# Mutating an antibody Fv against N-acetylglutamate synthase

The target is N-acetylglutamate synthase from Bacteroidota, possibly a single domain of it: MTKINLHNKMFTCLSNSTGGLVDAETVFHYRQEENLVWGTYRGGAIKLGTLLARIENNGKLTMNYQHINSDGDFMTGVCASSIETMPDGKYRLHENWQWTVNDFAEGKSVLEEI

The starting Fv, numbered sequentially along each chain: VH: EVQLQQSGPELVKPGASVKMSCKASGYDLLYYFLHWVKQKPGQGLEWIGYIFPVYGIIKYNEKFKGKATLTSDKSSSTAYMELSSLTSEDSAVYYCARDTFMDYWGQGTLVTVSA VL: DIVMTQSPATLSVTPGDRVSLSCRASQSIGKDVHWYRQKSHESPRLLIKYASTLDSGIPSRFSGSGSGSDFTLSINSVEPEDVGVYYCQNGGYGPKTFGSGTKLEIK

Computed backbone of the complex, before any changes:
Amino acid sequence: MTKINLHNKMFTCLSNSTGGLVDAETVFHYRQEENLVWGTYRGGAIKLGTLLARIENNGKLTMNYQHINSDGDFMTGVCASSIETMPDGKYRLHENWQWTVNDFAEGKSVLEEI
Amino acid sequence: EVQLQQSGPELVKPGASVKMSCKASGYDLLYYFLHWVKQKPGQGLEWIGYIFPVYGIIKYNEKFKGKATLTSDKSSSTAYMELSSLTSEDSAVYYCARDTFMDYWGQGTLVTVSA
Amino acid sequence: DIVMTQSPATLSVTPGDRVSLSCRASQSIGKDVHWYRQKSHESPRLLIKYASTLDSGIPSRFSGSGSGSDFTLSINSVEPEDVGVYYCQNGGYGPKTFGSGTKLEIK
């Protein structure tokens, strides 16, 4: 049932809640094997980030991520995403994210395939 | 259609506990924040906390830590809030609300604590 | 905790009036402010998210503005159905605190 193919796709951030470090200068590189997804991201306030995710049977994406920001601090978080297929076949990821360190900030972001 | 259906009103005595429910339909409860909000009669809104069910992560307003306990059950698509050690200050309507910006609200559960 | 201060507490208007409701955060919260209206004996309803984005199905006479710590909800031509209490909310860092509300009444 998973028709989603994120392998070798690149994404950028269209929007993010206040307090989120990912922005339009952050580029994500996704890899996929079956329902397993992993990748890296960097740019903007993100020096280097990694993600590990799973495409669920209902097509949702669940993710753990971590990064080192431009200040050198570590951040870890979780994310639940809805995957939209646009008319041209490219994806948008509608994300509910939450940090799992510090004061556990949360927000929404939208990523779009380049 | 997204709906949040809350359990009925509760009349309880001081010192007791009450557990109320919020049943979600029209969307998958797991993947959205679910908030709880208190409103005393004739007063404003007070945020209690939320649960992020897929990860089991809960955030409480410090004022309600020890008073409120948030849980959810995937199989029934239902979130729960338990209030303990009830006093007259806990008499209020309690709402559940979906997502970061609370786009859908339940109808509220009235709790009356009678001395 | 971020305190959300709303003014005025009550606003009595005539249908067709343009009104503005003020909300001030005790520290900067960017655009993480949401606005709700609660009609008598009903649940709150989301009107505006992220300071300026109308929720689906909300009439275009409603608008929101502001960033940082000062926010405004405007109704450019009040209708009788707009009666209720309007709340702003910190949707950002920390507890998701609400303002004390502005009651909108028709004269």

Every structure and every change in binding described here is predicted by computation, and none is measured.

1. The first mutant has glutamate in place of heavy-chain Tyr32 and leucine in place of light-chain Gly92. It is expected to be a stronger binder than the starting Fv and becomes the working design. Both original residues only graze the target, whereas Glu32 hydrogen-bonds to target Asn96 and Leu92 rests against target Thr18. Heavy-chain Asp99 also gains packing against target Lys108, while heavy-chain Phe52 loses touch with target Val78. Either mutation, or both, could account for the gain.

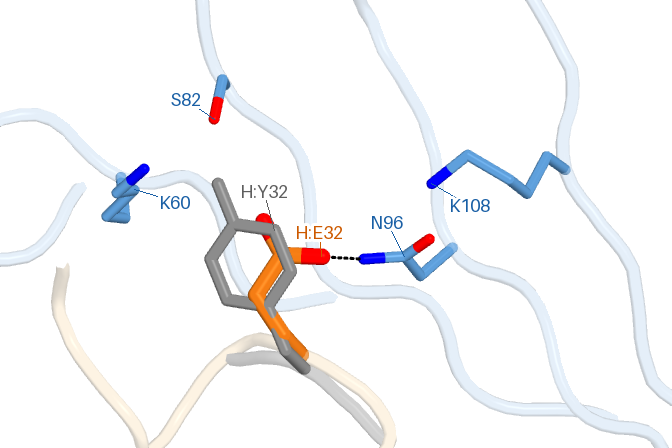
Glutamate in place of heavy-chain Tyr32, with the old side chain gray, the new one orange, and target Lys60, Ser82, Asn96 and Lys108 blue. The close-ups each come from a single predicted structure, whose polar contacts are dashed; the text goes by what most predictions agree on, which may be fewer bonds.

2. With tryptophan in place of heavy-chain Tyr55 and arginine in place of light-chain Leu92, predicted binding is about the same, and the working design stands. Trp55 still covers target Val78 and Cys79 and reaches Thr62, but gives up the tyrosine's hydrogen bonds to the target backbone at Met63 and Cys79. Arg92 adds backbone hydrogen bonds to target Thr18 and Glu106, and heavy-chain Lys59 forms a salt bridge with that glutamate. Some light-chain packing disappears, so gains and losses may cancel.

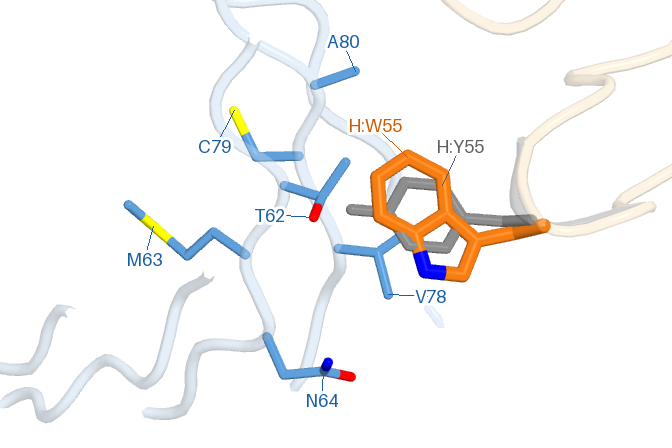
Tryptophan in place of heavy-chain Tyr55, beside target Thr62, Met63, Val78 and Cys79.

3. Asparagine in place of heavy-chain Asp99 and phenylalanine in place of light-chain Tyr93 give a mutant expected to be a far weaker binder. In the working design, Asp99 forms a salt bridge with target Lys108, and Tyr93 lies against target Asp103 and Ala105. The mutant cannot be placed reliably on the target, so its contacts are unknown. Removing the charge opposite the lysine is a plausible cause.

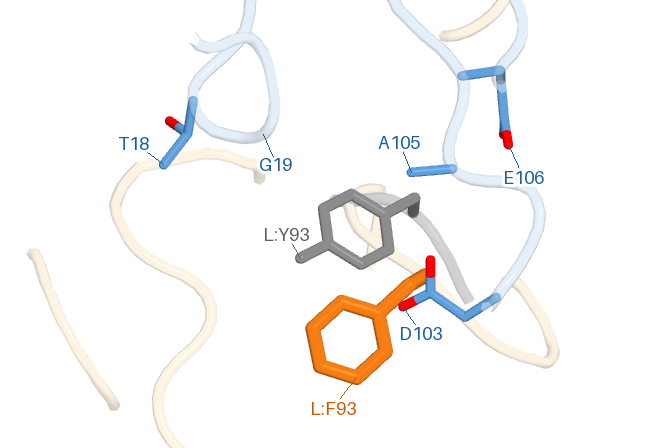
Phenylalanine in place of light-chain Tyr93, with target Asp103, Ala105 and Glu106.

4. This mutant carries arginine in place of heavy-chain Glu32 and tyrosine in place of heavy-chain Phe52. A much weaker binder is expected. Beforehand, Glu32 hydrogen-bonds to target Asn96, and Phe52 sits on target Ala80, Asn96 and Gln98. No trustworthy model of the new complex emerges, which leaves both the charge reversal and the added hydroxyl under suspicion.

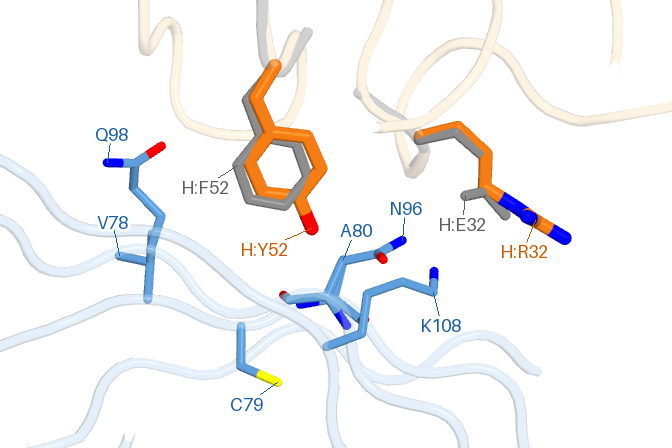
Tyrosine in place of heavy-chain Phe52 and arginine in place of heavy-chain Glu32, overlaid on the earlier design's pose near target Ala80, Asn96, Gln98 and Lys108.

5. Tyrosine goes in place of heavy-chain Phe101, and serine in place of light-chain Tyr93. The result is expected to be a stronger binder, and both mutations join the working design. Tyr101 lies against target Lys108 just as the phenylalanine does. Ser93 gives up packing against target Asp103, keeps Ala105, and hydrogen-bonds to both the backbone and side chain of target Glu106. A short hydroxyl-bearing residue seems to suit this polar spot, although its effect is not tested separately.

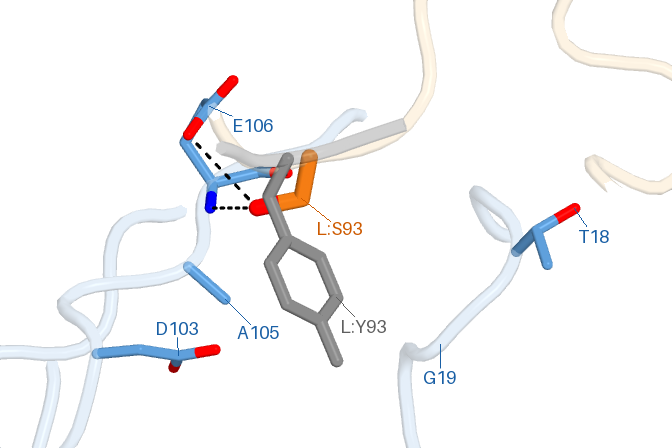
Serine in place of light-chain Tyr93, with target Asp103, Ala105 and Glu106.

6. With glycine in place of heavy-chain Tyr31 and arginine in place of heavy-chain Tyr55, the Fv is expected to be a far weaker binder. Tyr31 spans target Glu56, Lys60, Thr62 and Ala80, while Tyr55 covers target Val78 and Cys79. The mutant's position on the target is too uncertain to read contacts from. Taking two aromatic rings off the target's strands probably removes packing that glycine and a flexible, charged arginine cannot replace.

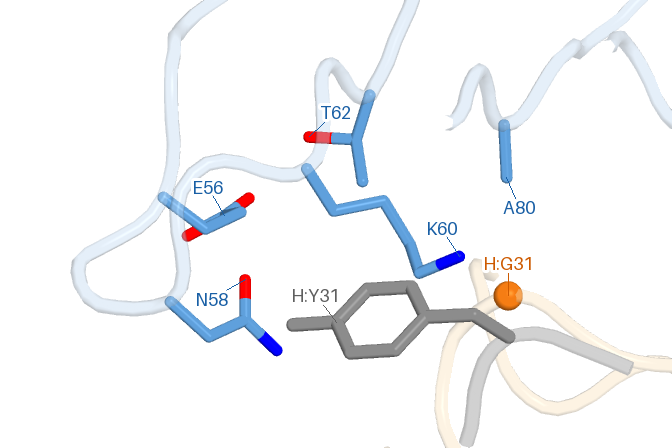
Glycine in place of heavy-chain Tyr31, with target Glu56, Lys60, Thr62 and Ala80.

7. Tryptophan in place of heavy-chain Phe52 is paired with phenylalanine in place of heavy-chain Tyr55, and the prediction is a weaker binder. Trp52 touches more of the target, adding Val78, Cys79 and Trp97, while Phe55 keeps its packing but loses its hydrogen bonds. Heavy-chain Tyr31 loses its contact with target Ala80 and its backbone hydrogen bond to target Asn96. The bulkier indole may be gaining surface at a neighbour's expense.

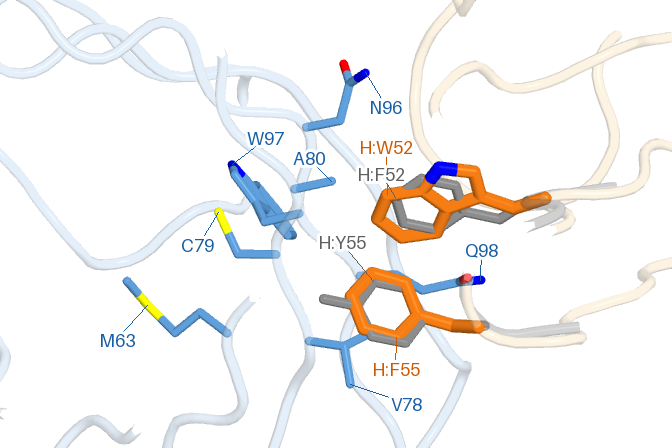
Tryptophan in place of heavy-chain Phe52 and phenylalanine in place of heavy-chain Tyr55, near target Val78, Cys79, Ala80, Asn96 and Trp97.

8. Phenylalanine in place of heavy-chain Tyr55 now comes with glutamate in place of light-chain Asp32. This mutant is expected to bind about as well as the working design, which stays as it is. Phe55 trades hydrogen bonds for added packing against target Thr62 and Ala80. Light-chain Glu32 preserves the aspartate's hydrogen bonds to target Thr18 and also leans against it. The Tyr55 hydroxyl looks dispensable, unless the longer acid compensates for its loss.

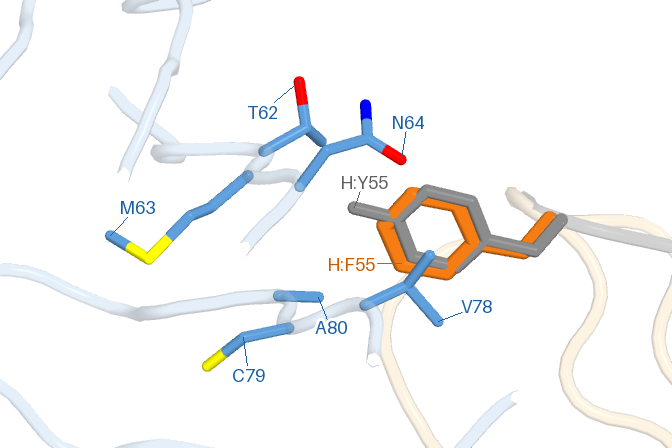
Phenylalanine in place of heavy-chain Tyr55, beside target Thr62, Val78, Cys79 and Ala80.

9. Histidine in place of heavy-chain Phe33, together with isoleucine in place of heavy-chain Tyr101, is expected to make a weaker binder. His33 stays against target Glu106 and gains a hydrogen bond to Gln98, but leaves Asn96. Ile101 hardly reaches target Lys108, and light-chain Ser93 loses its side-chain hydrogen bond and packing with target Glu106. The new polar contact apparently cannot make up for these losses.

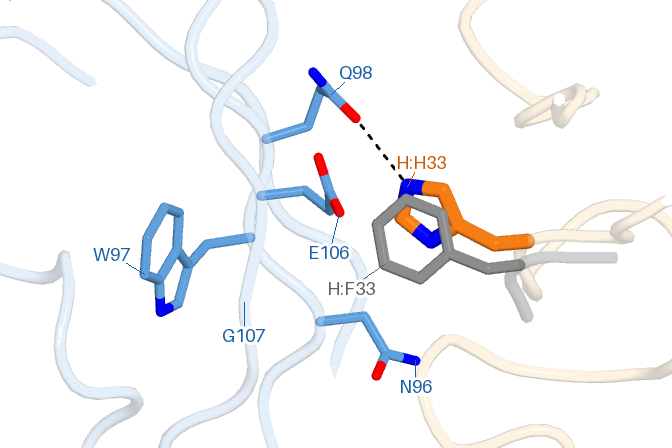
Histidine in place of heavy-chain Phe33, with target Asn96, Gln98 and Glu106.

10. The mutations are tyrosine in place of light-chain Asp32 and arginine in place of light-chain Lys96. The mutant is expected to be a much weaker binder. Tyr32 lies against target Ser17 and Thr18 without the aspartate's hydrogen bonds to the threonine's backbone and side chain. Arg96 retains the salt bridge to target Glu106, so the lost carboxylate is the likelier cause.

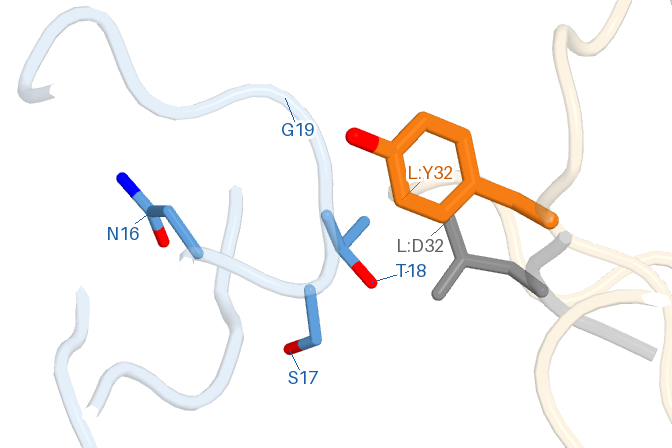
Tyrosine in place of light-chain Asp32, beside target Ser17 and Thr18.

11. Combining phenylalanine in place of heavy-chain Tyr55 with glycine in place of light-chain Leu92 is expected to yield a weaker binder. Phe55 makes the same contacts as in mutant 8, where it is tolerated, and this points to the return to glycine. The leucine's packing against target Thr18 vanishes, and neighbouring light-chain Ser93 loses part of its hold on target Glu106. A side chain at position 92 may help steady this loop.

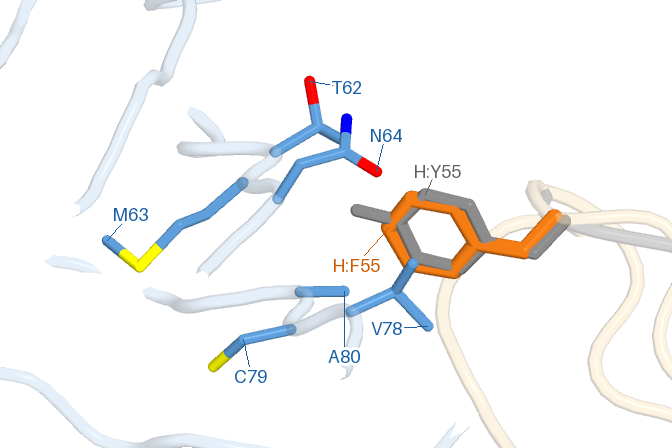
Phenylalanine in place of heavy-chain Tyr55, with target Thr62, Met63, Val78 and Cys79.

12. With phenylalanine in place of heavy-chain Tyr50 and serine in place of light-chain Gly94, a weaker binder is predicted. Phe50 remains against target Glu106 but has no hydroxyl to hydrogen-bond with it or with target Gln98. Ser94, like the glycine, only brushes the target. Heavy-chain Lys59 and light-chain Ser93 also lose hydrogen bonds to the target backbone, so the missing hydroxyl and a disturbed loop could both contribute.

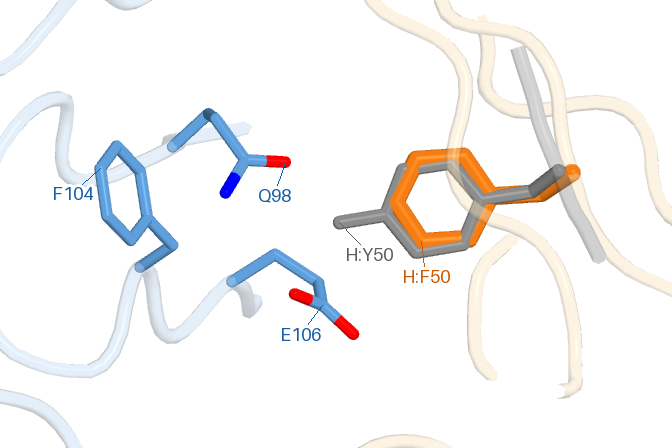
Phenylalanine in place of heavy-chain Tyr50, near target Gln98, Phe104 and Glu106.

13. This mutant has histidine in place of light-chain Ile29 and leucine in place of light-chain Asp32, and it is expected to be a far weaker binder. Position 29 goes from a marginal contact to no consistent one. Leu32 touches target Thr18, but its nonpolar side chain cannot supply the aspartate's hydrogen bonds, and light-chain Leu92 loses its contact there too. Taken with mutants 8 and 10, this suggests the threonine is best met by an acid.

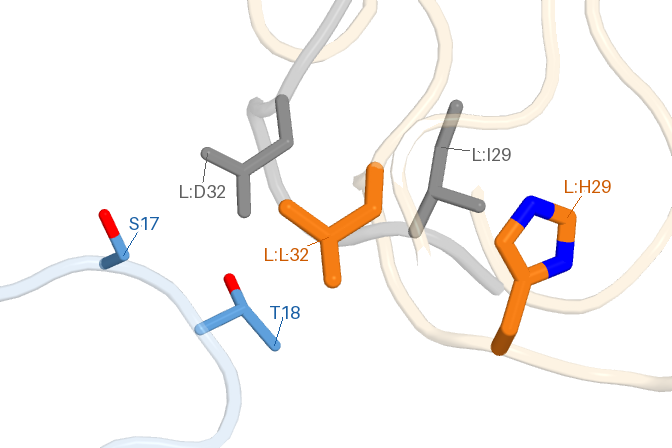
Leucine in place of light-chain Asp32 and histidine in place of light-chain Ile29, with target Ser17 and Thr18.

14. Phenylalanine in place of heavy-chain Tyr31 and tyrosine in place of heavy-chain Asp99 are expected to produce a much weaker binder. Phe31 keeps all the contacts of the original ring. Tyr99, however, loses the salt bridge and scarcely meets target Lys108, while light-chain Ser93 loosens from target Glu106. As in mutant 3, the missing negative charge is the leading explanation.

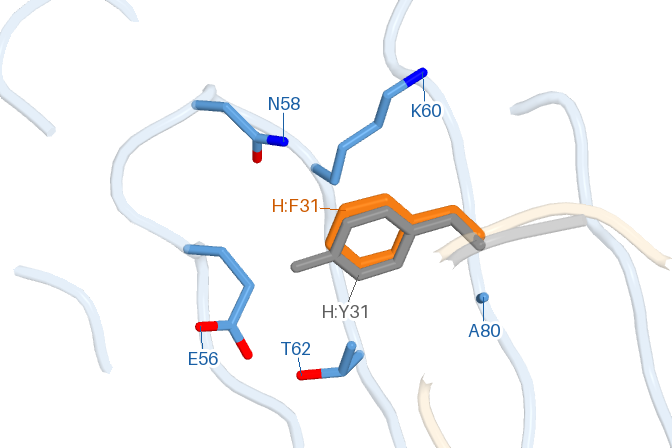
Phenylalanine in place of heavy-chain Tyr31, with target Glu56, Lys60, Thr62 and Ala80.

15. Tryptophan in place of heavy-chain Phe52 is combined with tyrosine in place of heavy-chain Thr100. The mutant is expected to be a weaker binder. Trp52 spreads as it does in mutant 7, and Tyr100 extends from target Lys108 to Gly107 and Glu106, hydrogen-bonding to the glutamate's backbone. Heavy-chain Lys59 loses its hydrogen bond to target Asp103, and heavy-chain Asp99 its packing against target Lys108. With so much contact gained, these changes do not clearly explain the result.

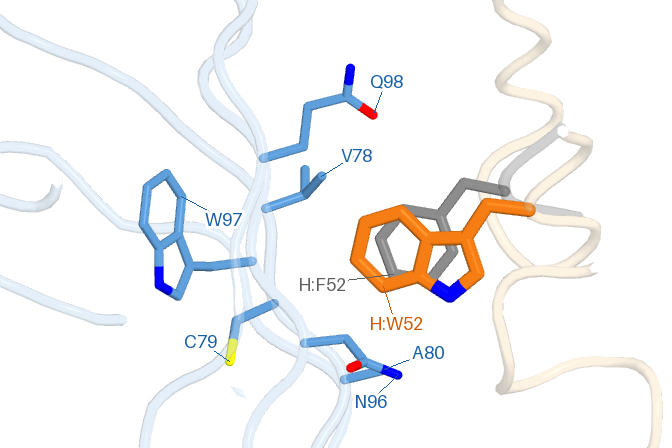
Tryptophan in place of heavy-chain Phe52, near target Val78, Ala80, Asn96, Trp97 and Gln98.

The best design overall is mutant 5, which carries heavy-chain Glu32 and Tyr101 with light-chain Leu92 and Ser93. It is expected to be a far stronger binder than the starting Fv, though its interface is modelled with only moderate confidence.

Its sequence: VH: EVQLQQSGPELVKPGASVKMSCKASGYDLLYEFLHWVKQKPGQGLEWIGYIFPVYGIIKYNEKFKGKATLTSDKSSSTAYMELSSLTSEDSAVYYCARDTYMDYWGQGTLVTVSA VL: DIVMTQSPATLSVTPGDRVSLSCRASQSIGKDVHWYRQKSHESPRLLIKYASTLDSGIPSRFSGSGSGSDFTLSINSVEPEDVGVYYCQNGLSGPKTFGSGTKLEIK

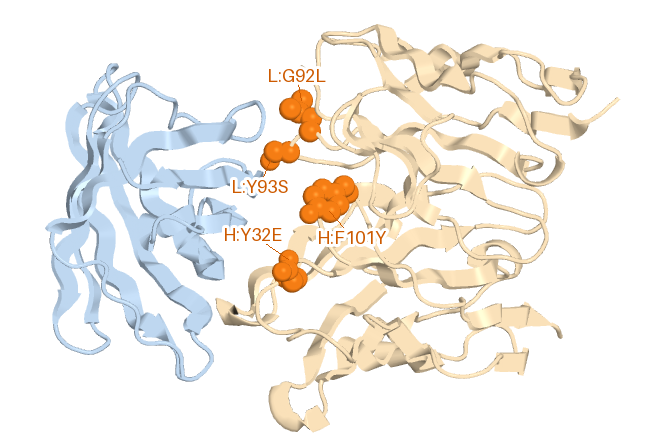
The whole final complex, with the target pale blue, the binder pale orange, and side chains that differ from the start as orange spheres.

What the predictions favor is aromatic packing across the target's strands, combined with well-placed charges and hydrogen bonds. Because the mutations come in pairs, each single-position preference is an inference. The clearest are for acids: aspartate at heavy-chain 99 opposite target Lys108, and aspartate or glutamate at light-chain 32 opposite target Thr18. Target Glu106 appears best served by hydroxyls from heavy-chain Tyr50 and light-chain Ser93, alongside the salt bridge from light-chain Lys96. Heavy-chain Glu32 offers target Asn96 a hydrogen-bond partner, and light-chain 92 fares better with leucine, or perhaps arginine, than with glycine.

The favored design keeps phenylalanine or tyrosine at heavy-chain 31, 33, 52 and 101, while heavy-chain 55 seems to accept tyrosine, phenylalanine or tryptophan. The predictions disfavor removing either key acid, stripping away these rings, or enlarging heavy-chain Phe52, even when the larger residue touches more of the target.